Scientist: The target is a bacterial transposase IS116/IS110/IS902 C-terminal domain-containing protein, possibly just one domain of it: MLLERLRAAPVGQAPATETEAKGRLVRALVSVLETLTVEIGRLSSRIEQAVAELPDGRIIMSFPRAGRINAAQMLAEIGDEQARFQTFDQLAAEAGVSPVTHASGKRRGVVFRFACNHRLRAAITCFADNSRHASTWAAQHYARARSRGCTHSHAVRVLARAWLRVLWRAWLDGKPYDPQRHSSAVRLTR

The starting design is a 92-residue minibinder: SSSERRIRIMLKLIKELKEEIRELFKSAGDSGIVELIKAMISALKIIRKAKAENGIDFPSAKTLFKAAVEAMSILTGMSEEEAKEEIKELLR

Backbone model:
Amino acid sequence: MLLERLRAAPVGQAPATETEAKGRLVRALVSVLETLTVEIGRLSSRIEQAVAELPDGRIIMSFPRAGRINAAQMLAEIGDEQARFQTFDQLAAEAGVSPVTHASGKRRGVVFRFACNHRLRAAITCFADNSRHASTWAAQHYARARSRGCTHSHAVRVLARAWLRVLWRAWLDGKPYDPQRHSSAVRLTR
Amino acid sequence: SSSERRIRIMLKLIKELKEEIRELFKSAGDSGIVELIKAMISALKIIRKAKAENGIDFPSAKTLFKAAVEAMSILTGMSEEEAKEEIKELLR
């Protein structure tokens, strides 16, 4: 009773007109930000549900540290046209994780770089970089590339290619990733 | 497939809405009234367009509209009724 009456009473009316306006503005802006954040969360949940209901989505999401957004992005960019990728090398080229062979500074057209889907590359490289912290196999792959003199970004791309081959095999077999087969020192069979 | 296309649309919406959140934070810190209003209007446009073009509902759209009206009214000094009409016009 008393608390409700105090809440209903005008607060700071006499000295604080500018302070009241600033307080109302802050609350309105916080409401805008909170509302947008809630709706982003709802969209993320709807994406997760949609991805989890797809066979390829279940396979991609079974990988360590895939995360809902990275898995959804990879699925969206690979698409439902499996005929597009008849070899691993075609998928690796689309993902931008194929080794660069030679580049002549005199040649125009940059045809060899066209095969890269930048959104897919971003997703697989983010996944790969995150995986170093959850997979001994991934950490070792990264460390070997670094010991050979690769930069951090190059070592992550090497790891991304290795993960993409594992994904490709799981996709062909229609089976989720099995971390027990990939634990510690066990290499995946191709 | 229609499922992968719908996922891509929702991913794009998240990216766009996150950009407007970043602009709101930046503009609030820099006292950028025009940019703050632009970011709120852009967020409302994104939500309205997603419903109209892709059938994607945002249950909090009315709450967002009300908050944007109040913020615009305070920032510009116009009444809430005037701010409401101005926002409706900007959303056309």

How does it sit?

Colleague: Its first three helices and a loop cover a largely hydrophobic helical stretch of the target, from L25 to V51. The first helix also reaches target I69 and A76. All structures and binding changes here come from computation, not measurement.

Scientist: What does I7M/L17M/L36Q/I56L do to the binder?

Colleague: Originally, I7 touches target A50 and V51, L17 target I40, and L36 target L29, while I56 grazes target L43 and R46. Predicted affinity decreases sharply, and no reliable pose emerges. Polar glutamine beside a leucine may be costly, but its effect isn't isolated.

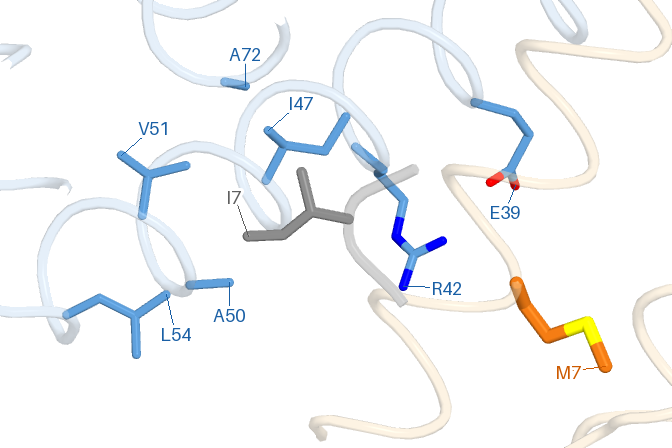
I7M overlaid on the earlier pose, with the old side chain gray, the new one orange, and target residues including A50 and V51 blue. These views use one predicted model apiece and draw its polar contacts as dashes; the discussion ignores those that don't recur across predictions.

Scientist: And L11K/I56W/S60N/L64Y?

Colleague: L11 nestles among target I47, I69, A72 and Q73. I56 is peripheral, S60 hydrogen-bonds to target E39, and L64 meets target V32 and L36. Predicted affinity again decreases greatly, with no dependable pose. Burying lysine's charge and adding bulky rings are plausible causes.

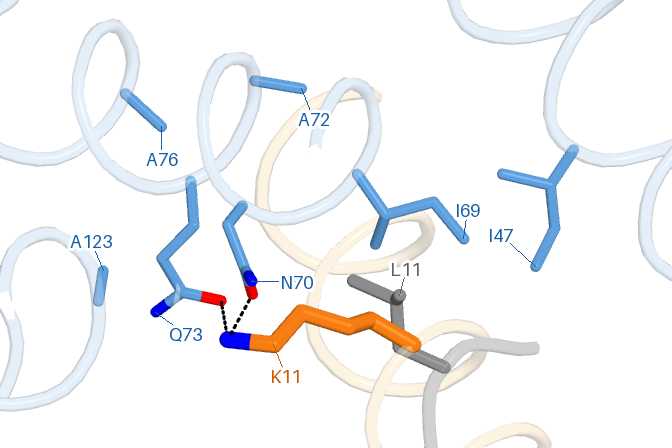
L11K among target I47, I69, A72 and Q73.

Scientist: What about R8L/F58H?

Colleague: R8 hydrogen-bonds to the backbone of target A76, and F58 rests on target E39 and L43. The pair brings a large decrease in predicted affinity. Leucine touches target A76 and E77 without that bond, while histidine bonds to E39 and still meets L43. The new bond apparently cannot make up for losing arginine and the more hydrophobic ring.

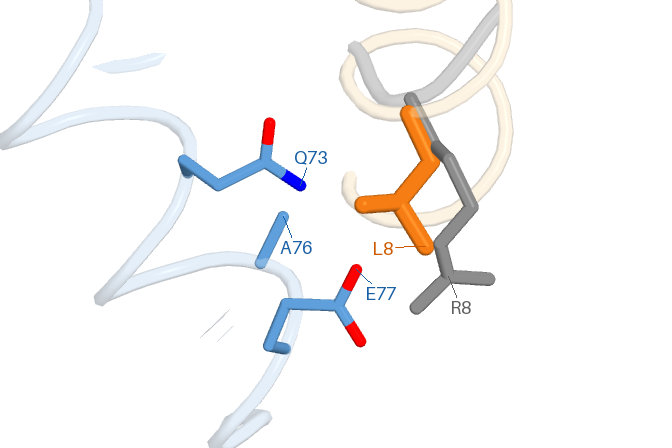
R8L beside target Q73, A76 and E77.

Scientist: How does E4Q/L17K/L24N/A67L fare?

Colleague: E4 lies near the like-charged target D80, and the others touch target I40, L33 and S31, respectively. Predicted affinity decreases steeply. Binder K17 gains a salt bridge to target E39, but the pose shifts and the second helix loses packing against target V32 and L36. Making two interface leucines polar may be responsible.

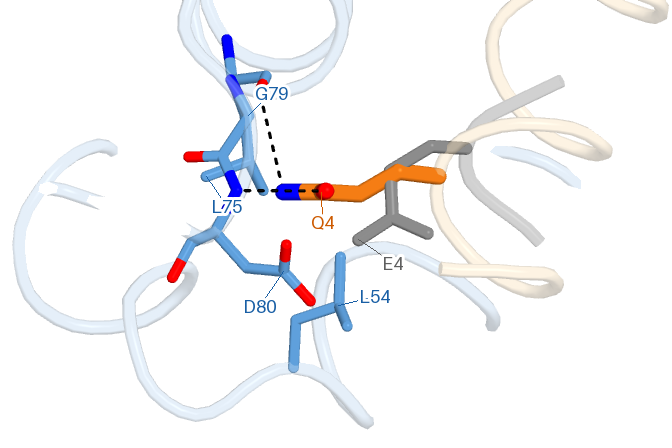
E4Q near target G79 and D80.

Scientist: And M10A/F25M/F58L/S60T?

Colleague: M10 lies against target L43, R46 and I47, F25 against target L33, and both loop residues against target E39. Here the decrease in predicted affinity is large. Alanine retains only target I47, leucine loses L43, and threonine lacks the bonds to E39, suggesting losses in both packing and polar anchoring.

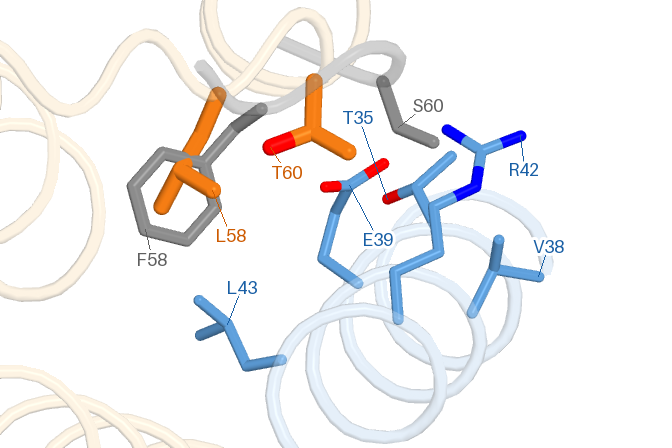
S60T and F58L near target T35, E39 and L43.

Scientist: What happens with E4D/L11M?

Colleague: E4 neighbors target D80, and L11 fills the pocket by target I47. Predicted affinity is essentially unchanged, so the starting design stays. Aspartate bonds to the backbone of target D80 but keeps the like charge, while methionine holds target I47 and Q73 and loses I69 and A72. Gains and losses may cancel.

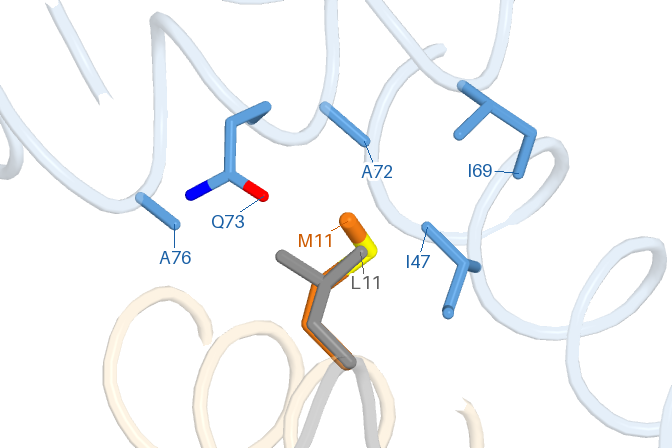
L11M among target I47, I69, A72 and Q73.

Scientist: And S3K/L75F?

Colleague: S3 grazes target L54, and binder L75 contacts target L25. Predicted affinity increases, making this the best design so far and the base for what follows. Lysine lies against target L54, perhaps helping through its longer carbon chain. Phenylalanine has no persistent contact, although binder I33 now reaches target L25. Neither replacement can take sole credit.

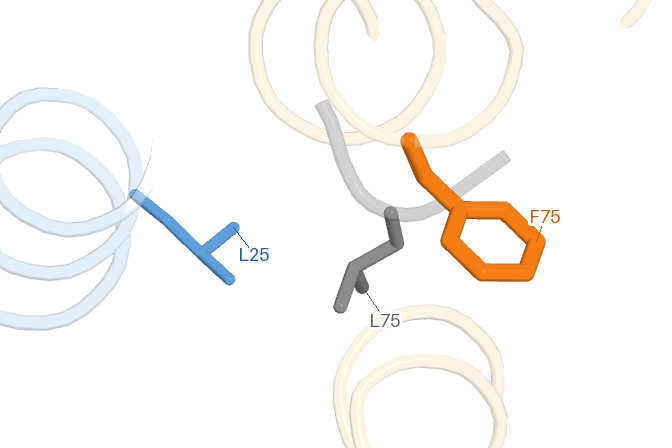
L75F with target L25.

Scientist: What does adding F58Y/E80F do?

Colleague: F58 covers target E39 and L43, and E80 forms a salt bridge with target R24. Predicted affinity decreases sharply. Neither new ring keeps a stable contact, and the pose moves. Tyrosine's hydroxyl may fit poorly, and the lost bridge could also matter.

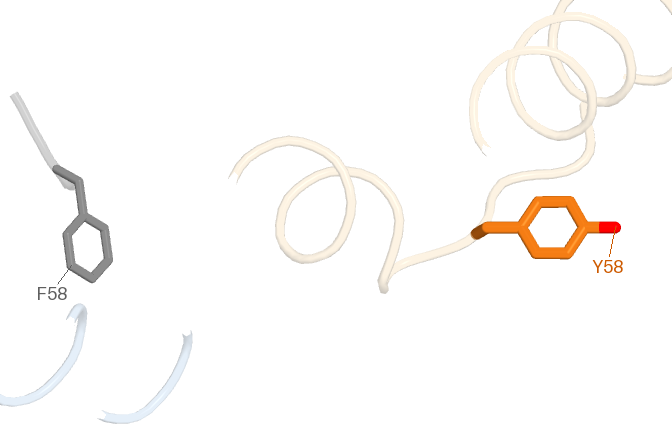
F58Y with the old binder overlaid on the new pose and no target residue close enough to draw.

Scientist: How about K3R/M10F/I14F/F25M?

Colleague: K3 touches target L54, M10 the patch around target I47, I14 target I40, L43 and S44, and F25 target L33. This variant decreases predicted affinity. Most contacts survive, and F14 exchanges target S44 for I69, so the contacts offer no clear explanation.

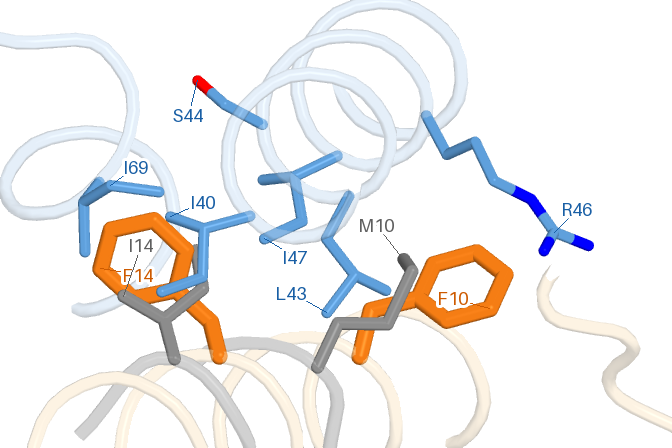
I14F and M10F beside target I40, L43, I47 and I69.

Scientist: And M10L/L24K/S60T/A67N?

Colleague: M10 spans target L43, R46 and I47, and L24 meets target L29 and L33. S60 bonds to target E39 and R42, while A67 skims the surface around target S31. A large decrease in predicted affinity follows. Leucine keeps only target I47, lysine disengages, and threonine loses the R42 bond. Lost hydrophobic packing probably outweighs asparagine's new bond to target S31.

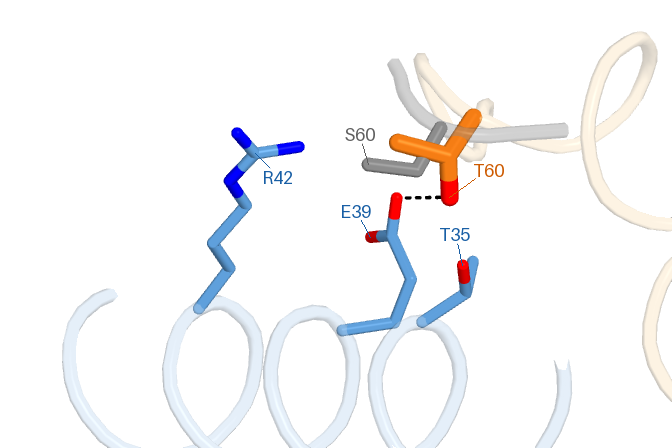
S60T with target T35, E39 and R42.

Scientist: What comes of I14R/I21K/M40I/I74V?

Colleague: I14 contacts target I40, L43 and S44, and I21 target L33 and L36. M40 meets target V32, and I74 target A21, R24 and L25. Predicted affinity increases, and all four carry forward into the best design so far. R14 lies along target L43, I47 and I69 and hydrogen-bonds to S44. K21 touches target L36 and bonds to T37. The other two keep their partners. Arginine and lysine may suit this surface because their carbon stems cover hydrophobic residues while their tips reach hydroxyl groups, though no replacement is tested alone.

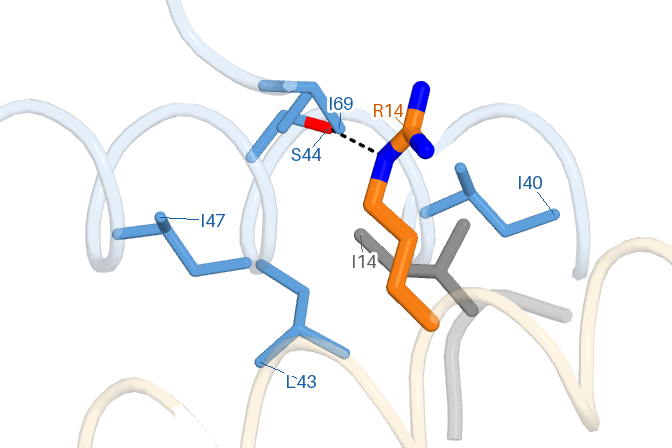
I14R among target L43, S44, I47 and I69.

Scientist: And K3L/M10F/T76L/E86Q?

Colleague: K3 meets target L54, M10 its usual patch, and T76 just brushes target L6. E86 pairs with target R5. Predicted affinity decreases. Binder L3 gains packing and F10 keeps methionine's partners, but the R5 salt bridge disappears, as does one between binder R8 and target E77. Those losses may explain the result.

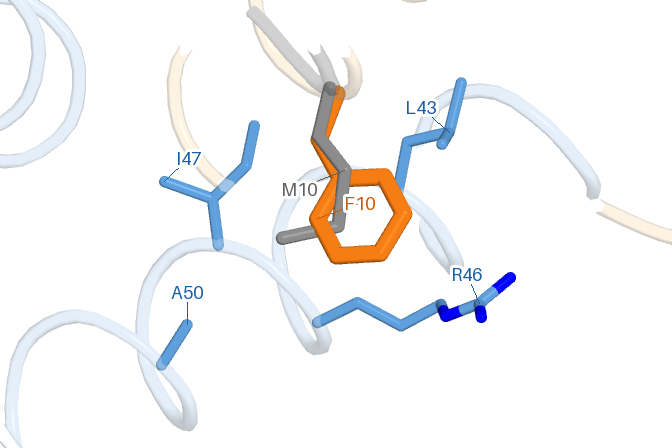
M10F against target L43, R46 and I47.

Scientist: What about I41V/T63K?

Colleague: I41 has no lasting target contact, and T63 rests on target T35. There is a decrease in predicted affinity. Lysine only grazes target S31 and T35, so compact threonine may fit better. Valine remains off the interface but could alter the binder's own packing.

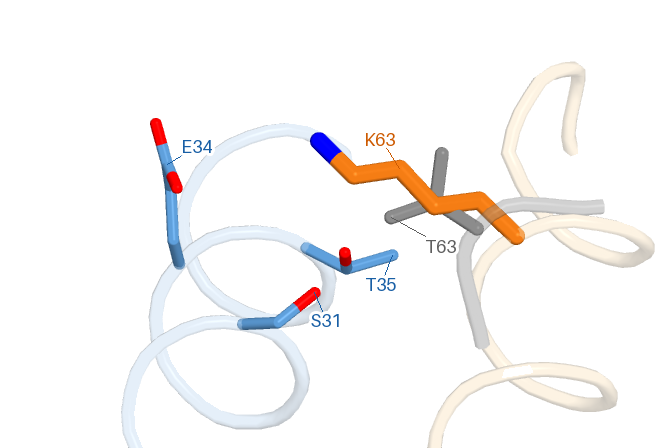
T63K near target S31, E34 and T35.

Scientist: How does E4A/I7W/K18S/E89Y compare?

Colleague: E4 now bonds to the backbone of target D80, I7 touches target A50, V51 and A72, and K18 meets target I40. E89 has no regular partner. Predicted affinity decreases with this set. Tryptophan reaches more of the target, but alanine loses its contacts, serine scarcely reaches I40, and binder R8 loses its salt bridge. The added coverage seemingly doesn't compensate.

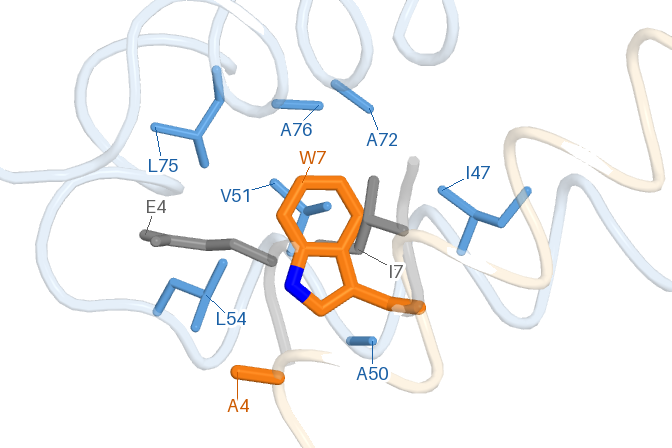
I7W and E4A near target A50, V51, L54 and A76.

Scientist: And R14G/F58L/L64V/E86N?

Colleague: R14 bonds to target S44 amid hydrophobic neighbors, F58 covers target E39 and L43, L64 touches target V32, T35 and L36, and E86 pairs with target R5. Predicted affinity decreases greatly. All four smaller residues lose contacts, which probably loosens the interface, and glycine may also destabilize the helix.

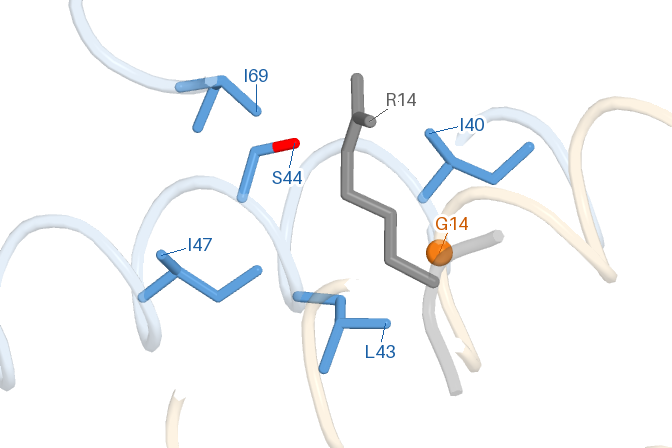
R14G beside target L43, S44, I47 and I69.

Scientist: What does R6M/I56V do?

Colleague: R6 has no consistent partner here, and I56 skims target R46. Predicted affinity stays about level, so neither is kept. Methionine finds no partner and valine only brushes target L43 and R46, as expected of peripheral positions.

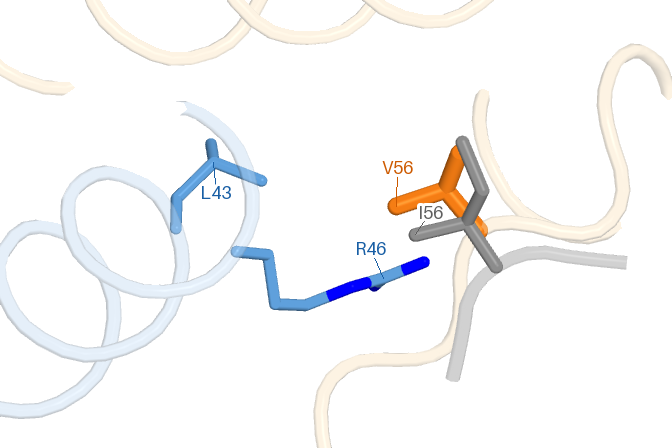
I56V near target L43 and R46.

Scientist: Which design is best overall?

Colleague: The one carrying S3K/I14R/I21K/M40I/I74V/L75F: SSKERRIRIMLKLRKELKEEKRELFKSAGDSGIVELIKAIISALKIIRKAKAENGIDFPSAKTLFKAAVEAMSVFTGMSEEEAKEEIKELLR

Its predicted affinity is far above the starting design's, and its interface is modelled with confidence.

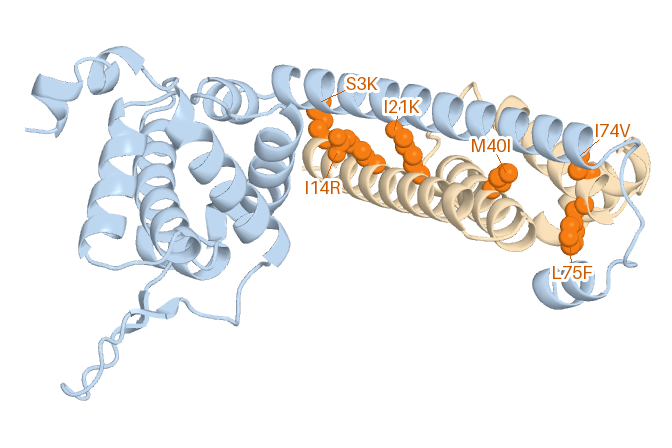
The final complex, with the target pale blue, the binder pale orange, and side chains that differ from the start as orange spheres.

Scientist: So what does this target want from a binder?

Colleague: The predictions favor hydrophobic side chains at binder positions 7, 10, 11, 17, 24, 36 and 64, along with long, polar-tipped R14 and K21 reaching target S44 and T37. They favor keeping binder F58 and S60 over target E39, T63 against target T35, and the salt bridges from binder R8 and E86. They disfavor shrinking the main packing residues, making interface leucines polar, or adding rings at positions 7, 10 and 14. Because the replacements come in groups, each single-position preference remains an inference.